Student: The target is mouse developmental pluripotency-associated protein 5A: MMVTLVTRKDIPPWVKVPEDLKDPEVFQVQSLVLKYLFGPQGSRMSHIEQVSQAMFELKNLESPEELIEVFIYGSQNNKIRAKWMLQSMAERYHLRQQKGVLKLEESMKTLELGQCIE

The starting minibinder is: NFFSSPEGIRRAQRLQRQMDDYERRLAASSSPAERARLRRLIRETNRAYGRLVRRFFRDFDREEYGEEGAALLDALQ

This is the structural model for those sequences.
């Protein structure tokens, strides 16, 4: 069962023609990653829309992974670039999480081996 | 905060317009040398746009985790 998207109050001024509202780019992301991309409670979404000259709408897929579909509207070039930007930042987030785990593990090994130098 | 500044937003939009112009010229060109030059320009402009995007996200990290936290997260990349 699909969750209804949060409805926008207005369409941004850079979405100028009816064609910009057709054939959106779509990608899926976990809700935690979405918080990184758009900030807590979506607080950065309008700035990212302004930077990318795109419009975003979100659809909760109600999956066990808490996946969100991100719909991206705008001119063909703008929506492709906005999708690339968001996917690139999501990839950086995942890599950062992976590296953080590895660094924590290395730190724990160092602590176990060389503990107590003050 | 560069993320929220009119300057940051204008830079991003300028890079987008620049890429659009190069892509339009590439589509209209039949010269192999010109096409190769335009493809290089598109790649370079896209890299500049990517750097600007990463700066925006570093500003997000600073708001969320403070200056030291953001520096730590940046070092993980």
């Amino acid at each position: 069962m699909m969750v209804t998207l949060v409805t926008r109050k207005d369409i941004p001024p850079w979405v100028k023609v009816p064609e910009d509202l057709k054939d959106p780019e779509v990608f899926q992301v976990q809700s935690l990653v979405l918080k990184y991309l758009f900030g807590p409670q979506g607080s950065r979404m309008s700035h990212i829309e302004q930077v990318s000259q795109a419009m975003f709408e979100l659809k909760n897929l109600e999956s066990p992974e808490e996946l969100i579909e991100v719909f991206i509207y705008g001119s063909q070039n703008n929506k492709i670039r906005a999708k690339w930007m968001l996917q690139s930042m999501a990839e950086r987030y995942h890599l950062r999480q992976q590296k953080g785990v590895l660094k924590l593990e290395e730190s724990m090994k160092t602590l176990e081996l060389g503990q107590c130098i003050e | 905060n560069f993320f929220s500044s009119p300057e940051g937003i204008r830079r991003a939009q300028r890079l987008q317009r620049q890429m659009d112009d190069y892509e339009r010229r590439l589509a209209a060109s039949s010269s192999p040398a010109e096409r190769a030059r335009l493809r290089r320009l598109i790649r370079e402009t896209n890299r500049a746009y990517g750097r600007l995007v990463r700066r925006f996200f570093r500003d997000f990290d600073r708001e969320e985790y403070g200056e030291e936290g953001a520096a730590l997260l940046d070092a993980l990349q």

Tutor: All structures and binding outcomes here are computed predictions, not measurements.

Student: Does a binder with glutamine 16 to serine, phenylalanine 57 to tyrosine and phenylalanine 60 to arginine outperform the start?

Tutor: No, it is predicted to underperform badly, with no reliable placement. Binder Phe60 originally lies against target Arg44 and Ile48, where arginine might bring repulsion, though any of the mutations could contribute. The start remains the current lead.

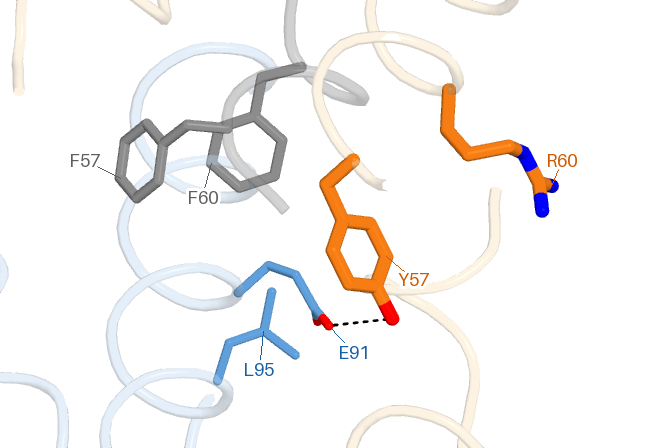
Phenylalanine 57 to tyrosine and phenylalanine 60 to arginine, overlaid on the new pose, with old side chains gray, new ones orange, and target Glu91 and Leu95 blue. These views use one predicted model apiece and draw its polar contacts as dashes; only those that persist from model to model count as bonds in the text.

Student: Is binding lower or higher after serine 4 to glutamine, methionine 19 to leucine and glutamine 77 to tryptophan?

Tutor: Much lower in the prediction, which finds no convincing arrangement. In the current lead, binder Met19 rests on target Arg81, and binder Gln77 hydrogen-bonds to target Arg92, a bond tryptophan probably cannot keep.

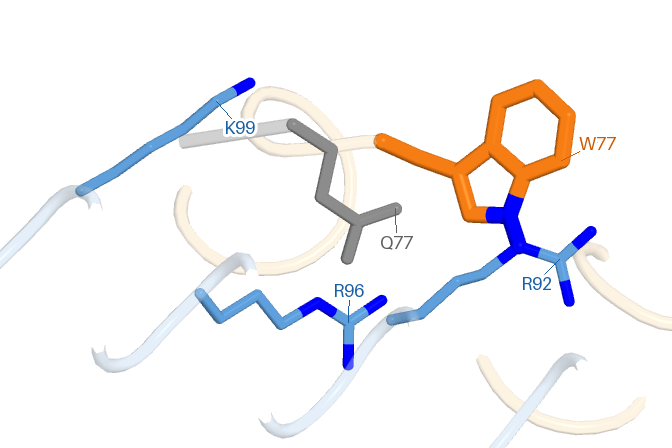
Glutamine 77 to tryptophan, with target Arg92, Arg96 and Lys99.

Student: Do valine 53 to lysine, phenylalanine 56 to methionine and phenylalanine 57 to tyrosine reduce affinity?

Tutor: No, predicted affinity seems steady. The binder sits differently: these positions leave target Met85, Val51, Tyr36 and Met89 for Trp84, Ser88 and Arg92, and binder Lys53 pairs with target Glu91. The exchange apparently evens out, and the current lead stays.

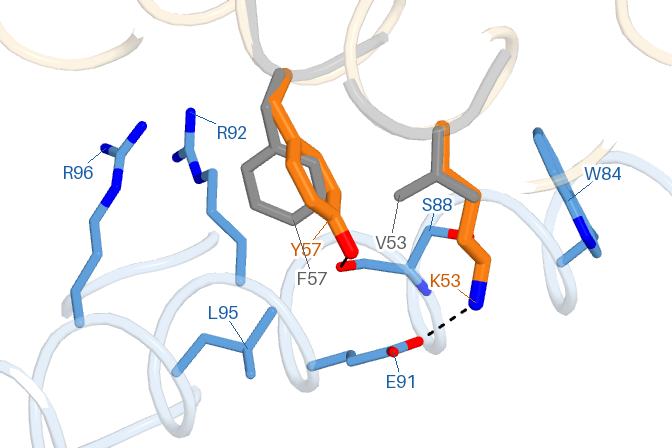
Phenylalanine 57 to tyrosine and valine 53 to lysine, overlaid on the new pose, with target Trp84, Ser88 and Glu91.

Student: Where does the mutant with glutamine 16 to leucine, phenylalanine 57 to alanine and glutamate 64 to tyrosine stand?

Tutor: Ahead in predicted binding, so it becomes the current lead. Binder Glu64 only grazes target Pro40, whereas tyrosine lies against target Lys35, Tyr36 and Tyr93. Binder Leu16 gives up a hydrogen bond but contacts target Ser52 and Gln53. Target Arg92 now meets binder Ala57 and pairs with binder Asp61, away from the like charge of binder Arg54. Both packing and charge matching may help.

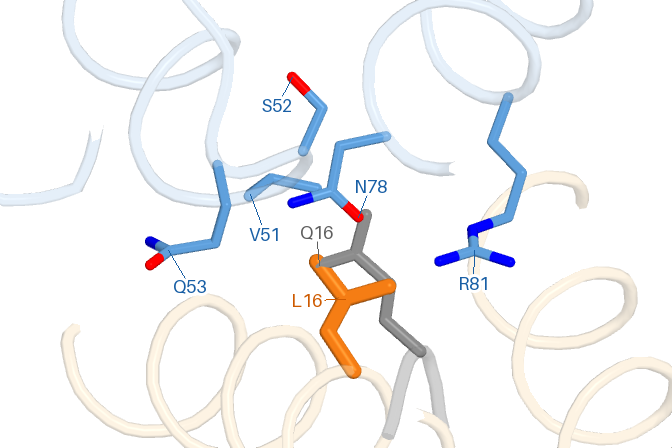
Glutamine 16 to leucine, with target Ser52 and Gln53.

Student: Does the mutant with phenylalanine 3 to methionine, glutamate 23 to threonine and phenylalanine 56 to isoleucine outperform the current lead?

Tutor: No, it is predicted to underperform. Binder position 23 loses its hydrogen bond to target Asn77, probably because threonine is too short. Binder position 3 trades broad packing for a backbone hydrogen bond to target His47, while binder Ile56 still touches target Val51.

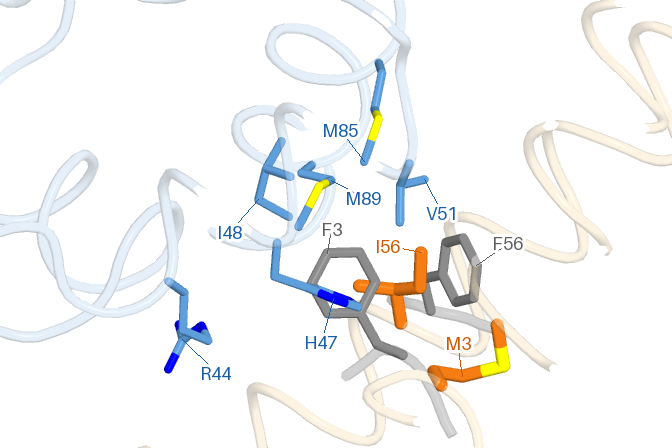
Phenylalanine 3 to methionine and phenylalanine 56 to isoleucine, with target His47 and Val51.

Student: Is binding lower or higher after phenylalanine 3 to methionine, phenylalanine 56 to isoleucine and phenylalanine 60 to isoleucine?

Tutor: Higher, as modelled, making this the current lead. Binder Ile60 retains target Tyr36, Arg44 and Met89, binder Ile56 adds target Met89, and binder Met3 touches target Arg44. The previous mutant shares the first two mutations, so the difference presumably comes from keeping binder Glu23, introducing Ile60, or both.

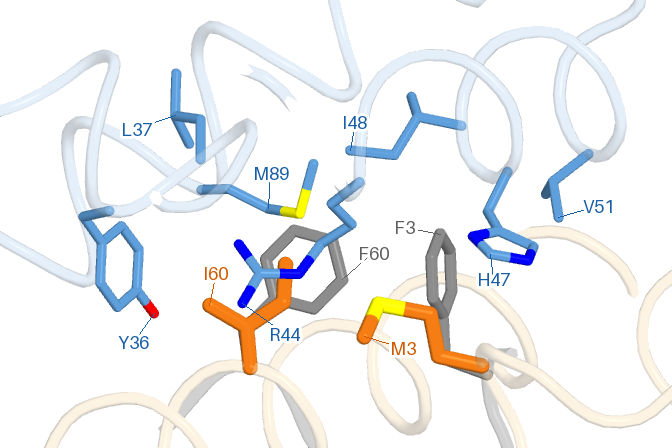
Phenylalanine 60 to isoleucine and phenylalanine 3 to methionine, with target Tyr36, Arg44 and Met89.

Student: Do methionine 3 to glutamine, serine 4 to glycine and tyrosine 49 to leucine reduce affinity?

Tutor: Yes, predicted affinity falls sharply. The binder settles differently, with its positions 3 and 4 disengaged and its Leu49 on target Met108. Leucine cannot reproduce the hydrogen bond from binder Tyr49 to the backbone of target Val51, a possible anchor.

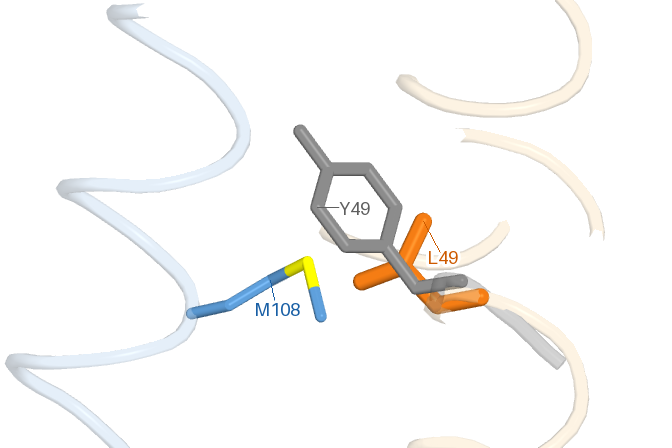
Tyrosine 49 to leucine, overlaid on the new pose, with target Met108.

Student: Where do alanine 12 to leucine, tyrosine 49 to leucine and tyrosine 65 to glutamine leave the binder?

Tutor: Far behind the current lead, with no dependable predicted placement. Binder Tyr49 is lost again, as is binder Tyr65, which hydrogen-bonds to target Gln97. Binder Leu12 might also crowd target Val51.

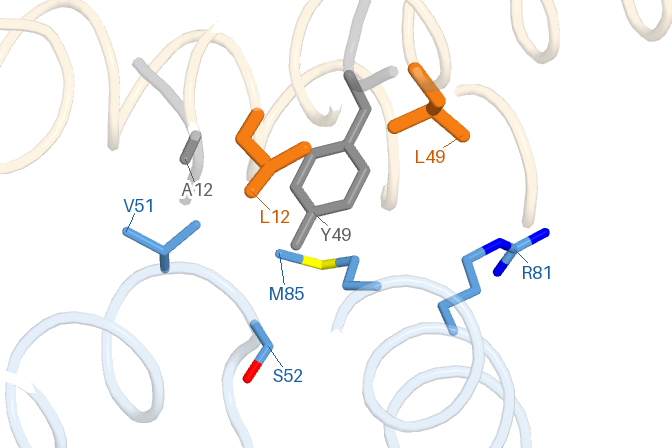
Tyrosine 49 to leucine and alanine 12 to leucine, with target Val51 and Ser52.

Student: Does the mutant with glutamine 18 to arginine, leucine 52 to isoleucine and isoleucine 56 to valine outperform the current lead?

Tutor: No, they are predicted to perform alike, so it is set aside. Binder Val56 preserves the hydrophobic contact with target Val51 and Met89 and adds His47, while binder positions 18 and 52 make little or no contact.

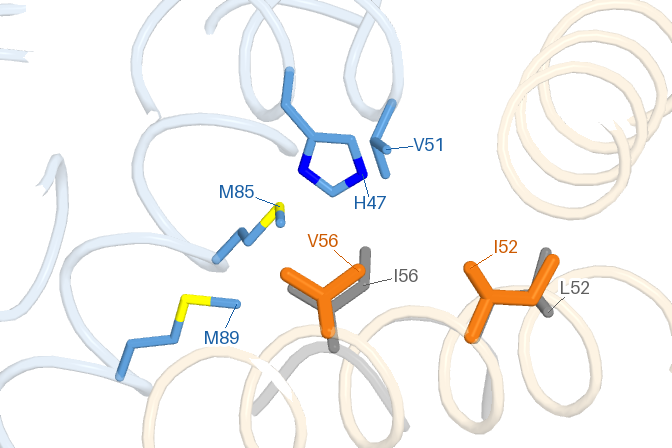
Isoleucine 56 to valine and leucine 52 to isoleucine, with target His47, Val51 and Met89.

Student: Is binding lower or higher after alanine 57 to phenylalanine, isoleucine 60 to methionine and tyrosine 64 to glutamate?

Tutor: Much lower, by prediction. The binder shifts, perhaps to fit its Phe57 against target Ile48, Met85 and Met89. Binder positions 60 and 64 both leave target Tyr36, and a salt bridge from binder Glu64 to target Arg44 apparently cannot compensate.

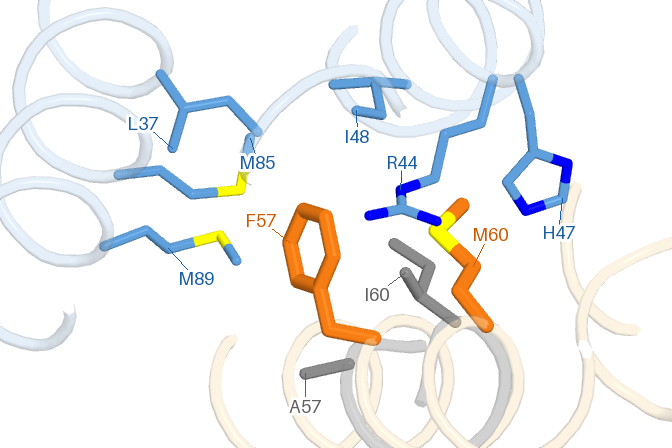
Alanine 57 to phenylalanine and isoleucine 60 to methionine, overlaid on the new pose, with target Arg44, Ile48 and Met89.

Student: Do methionine 3 to tryptophan, alanine 12 to methionine and leucine 16 to serine reduce affinity?

Tutor: No, computed affinity seems steady, and the current lead stays. Binder Ser16 replaces packing with a hydrogen bond to target Arg81, and binder Trp3 covers target Arg44 and His47. Binder Met12 still meets target Val51, so extra size there seems tolerable.

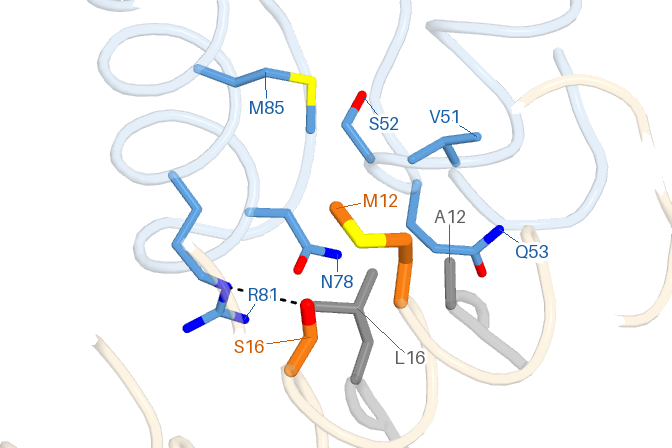
Leucine 16 to serine and alanine 12 to methionine, with target Val51 and Arg81.

Student: Where does the mutant with tyrosine 49 to lysine, glutamate 63 to tyrosine and leucine 72 to glutamine stand?

Tutor: Far behind in predicted binding, with its placement uncertain. Binder Leu72 has no lasting target contact, so likelier causes are losing binder Tyr49 or the salt bridge from binder Glu63 to target Arg44.

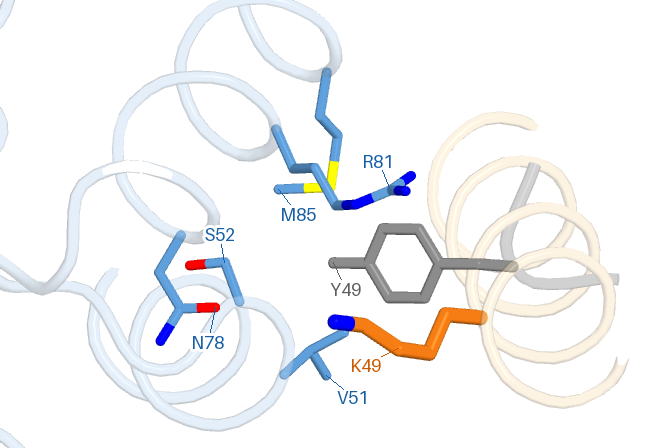
Tyrosine 49 to lysine, with target Val51 and Arg81.

Student: Does the mutant with tyrosine 64 to methionine, tyrosine 65 to glutamate and leucine 76 to glutamine outperform the current lead?

Tutor: No, it is expected to underperform. Binder Met64 only brushes target Tyr36, and binder Gln76 loses target Lys103. Binder Glu65 pairs with target Arg96, but binder Asp74 loses that same partner, so probably little offsets the missing packing.

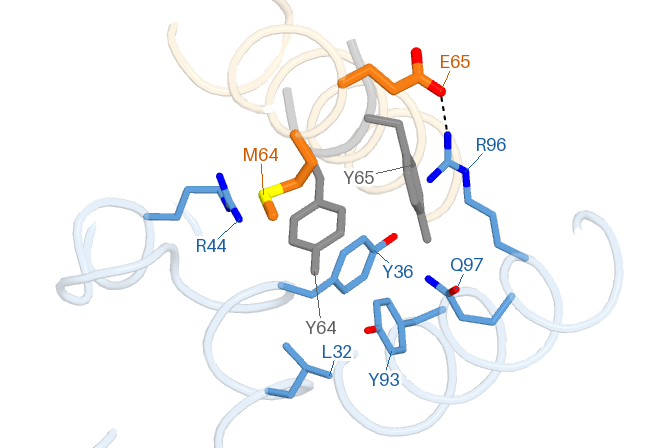
Tyrosine 64 to methionine and tyrosine 65 to glutamate, with target Tyr36, Arg96 and Gln97.

Student: Is binding lower or higher after isoleucine 9 to glutamine, leucine 16 to serine and leucine 72 to alanine?

Tutor: Neither; predicted binding is essentially the same, so the current lead stays. Binder Gln9 still meets target Gln50, while binder Ser16 and Ala72 make little or no contact. Wider packing by binder Met3 may balance lost hydrogen bonds to the target backbone.

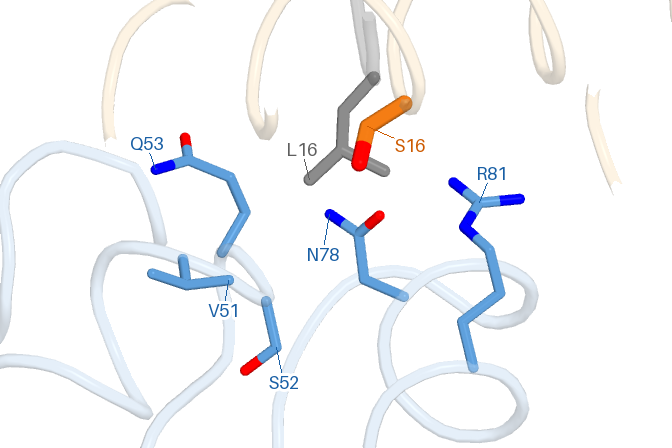
Leucine 16 to serine, with target Val51 and Arg81.

Student: Do glutamate 44 to arginine, asparagine 46 to methionine and leucine 52 to isoleucine reduce affinity?

Tutor: No, predicted affinity increases, and this becomes the current lead. Binder Met46 reaches target Trp84, where asparagine makes no lasting contact, and binder Asp20 gains a hydrogen bond to target Asn77. Methionine suits an aromatic ring, but binder Arg44 and Ile52, though off the interface, could help indirectly.

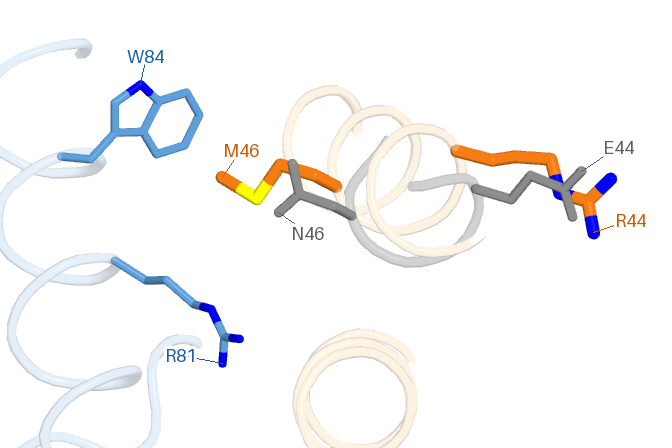
Asparagine 46 to methionine and glutamate 44 to arginine, with target Arg81 and Trp84.

Student: Where do aspartate 20 to isoleucine, aspartate 61 to tyrosine and glutamine 77 to glutamate leave the binder?

Tutor: Far behind in the prediction, without a credible bound arrangement. In the current lead, binder Asp20 pairs with target Arg81, and binder Asp61 with target Arg92 and Arg96. Removing those charges plausibly hurts, though replacing binder Gln77, beside target Arg96 and Lys99, may matter too.

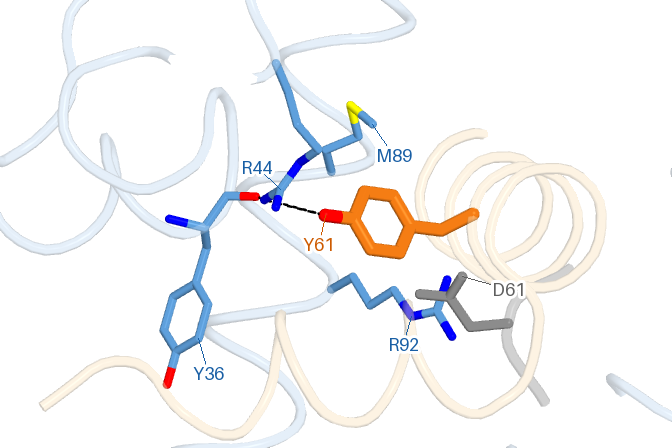
Aspartate 61 to tyrosine, overlaid on the new pose, with target Tyr36 and Arg92.

Student: Which design is best overall?

Tutor: The current lead, predicted to bind far better than the start and with a confidently modelled interface: NFMSSPEGIRRAQRLLRQMDDYERRLAASSSPAERARLRRLIRRTMRAYGRIVRRIARDIDREYYGEEGAALLDALQ

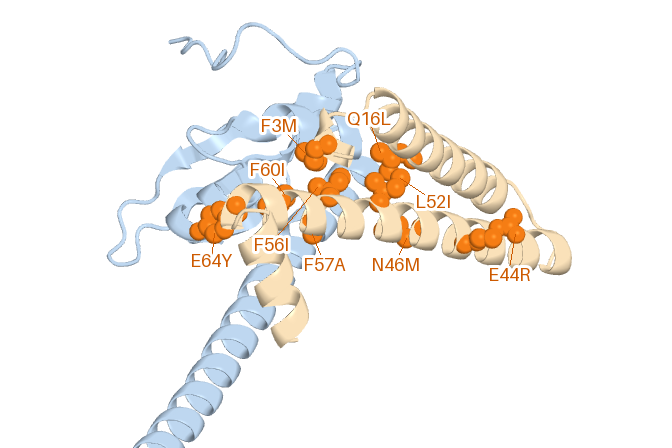
The whole final complex, target pale blue and binder pale orange, with side chains that differ from the start as orange spheres.

Student: What does this target want from a binder?

Tutor: The mutations come in groups, so individual roles are inferences. The predictions favor acidic side chains facing the target's arginines: binder Asp20 and Glu23 at target Arg81, binder Asp61 at target Arg92 and Arg96, and binder Glu63 at target Arg44.

They also favor nonpolar side chains of modest size, the binder's Met46, Val53, Ile56, Ala57 and Ile60, across target Trp84, Met85, Val51, Met89 and Tyr36. Tyrosine seems to suit binder position 49, bonding to the backbone of target Val51, and binder position 64, covering target Tyr36.

Binder positions 3, 9, 12 and 16 appear more forgiving. The predictions argue against replacing binder Tyr49 or Tyr64, removing those acidic groups, restoring phenylalanine at binder position 57, or putting a positive charge at binder position 60.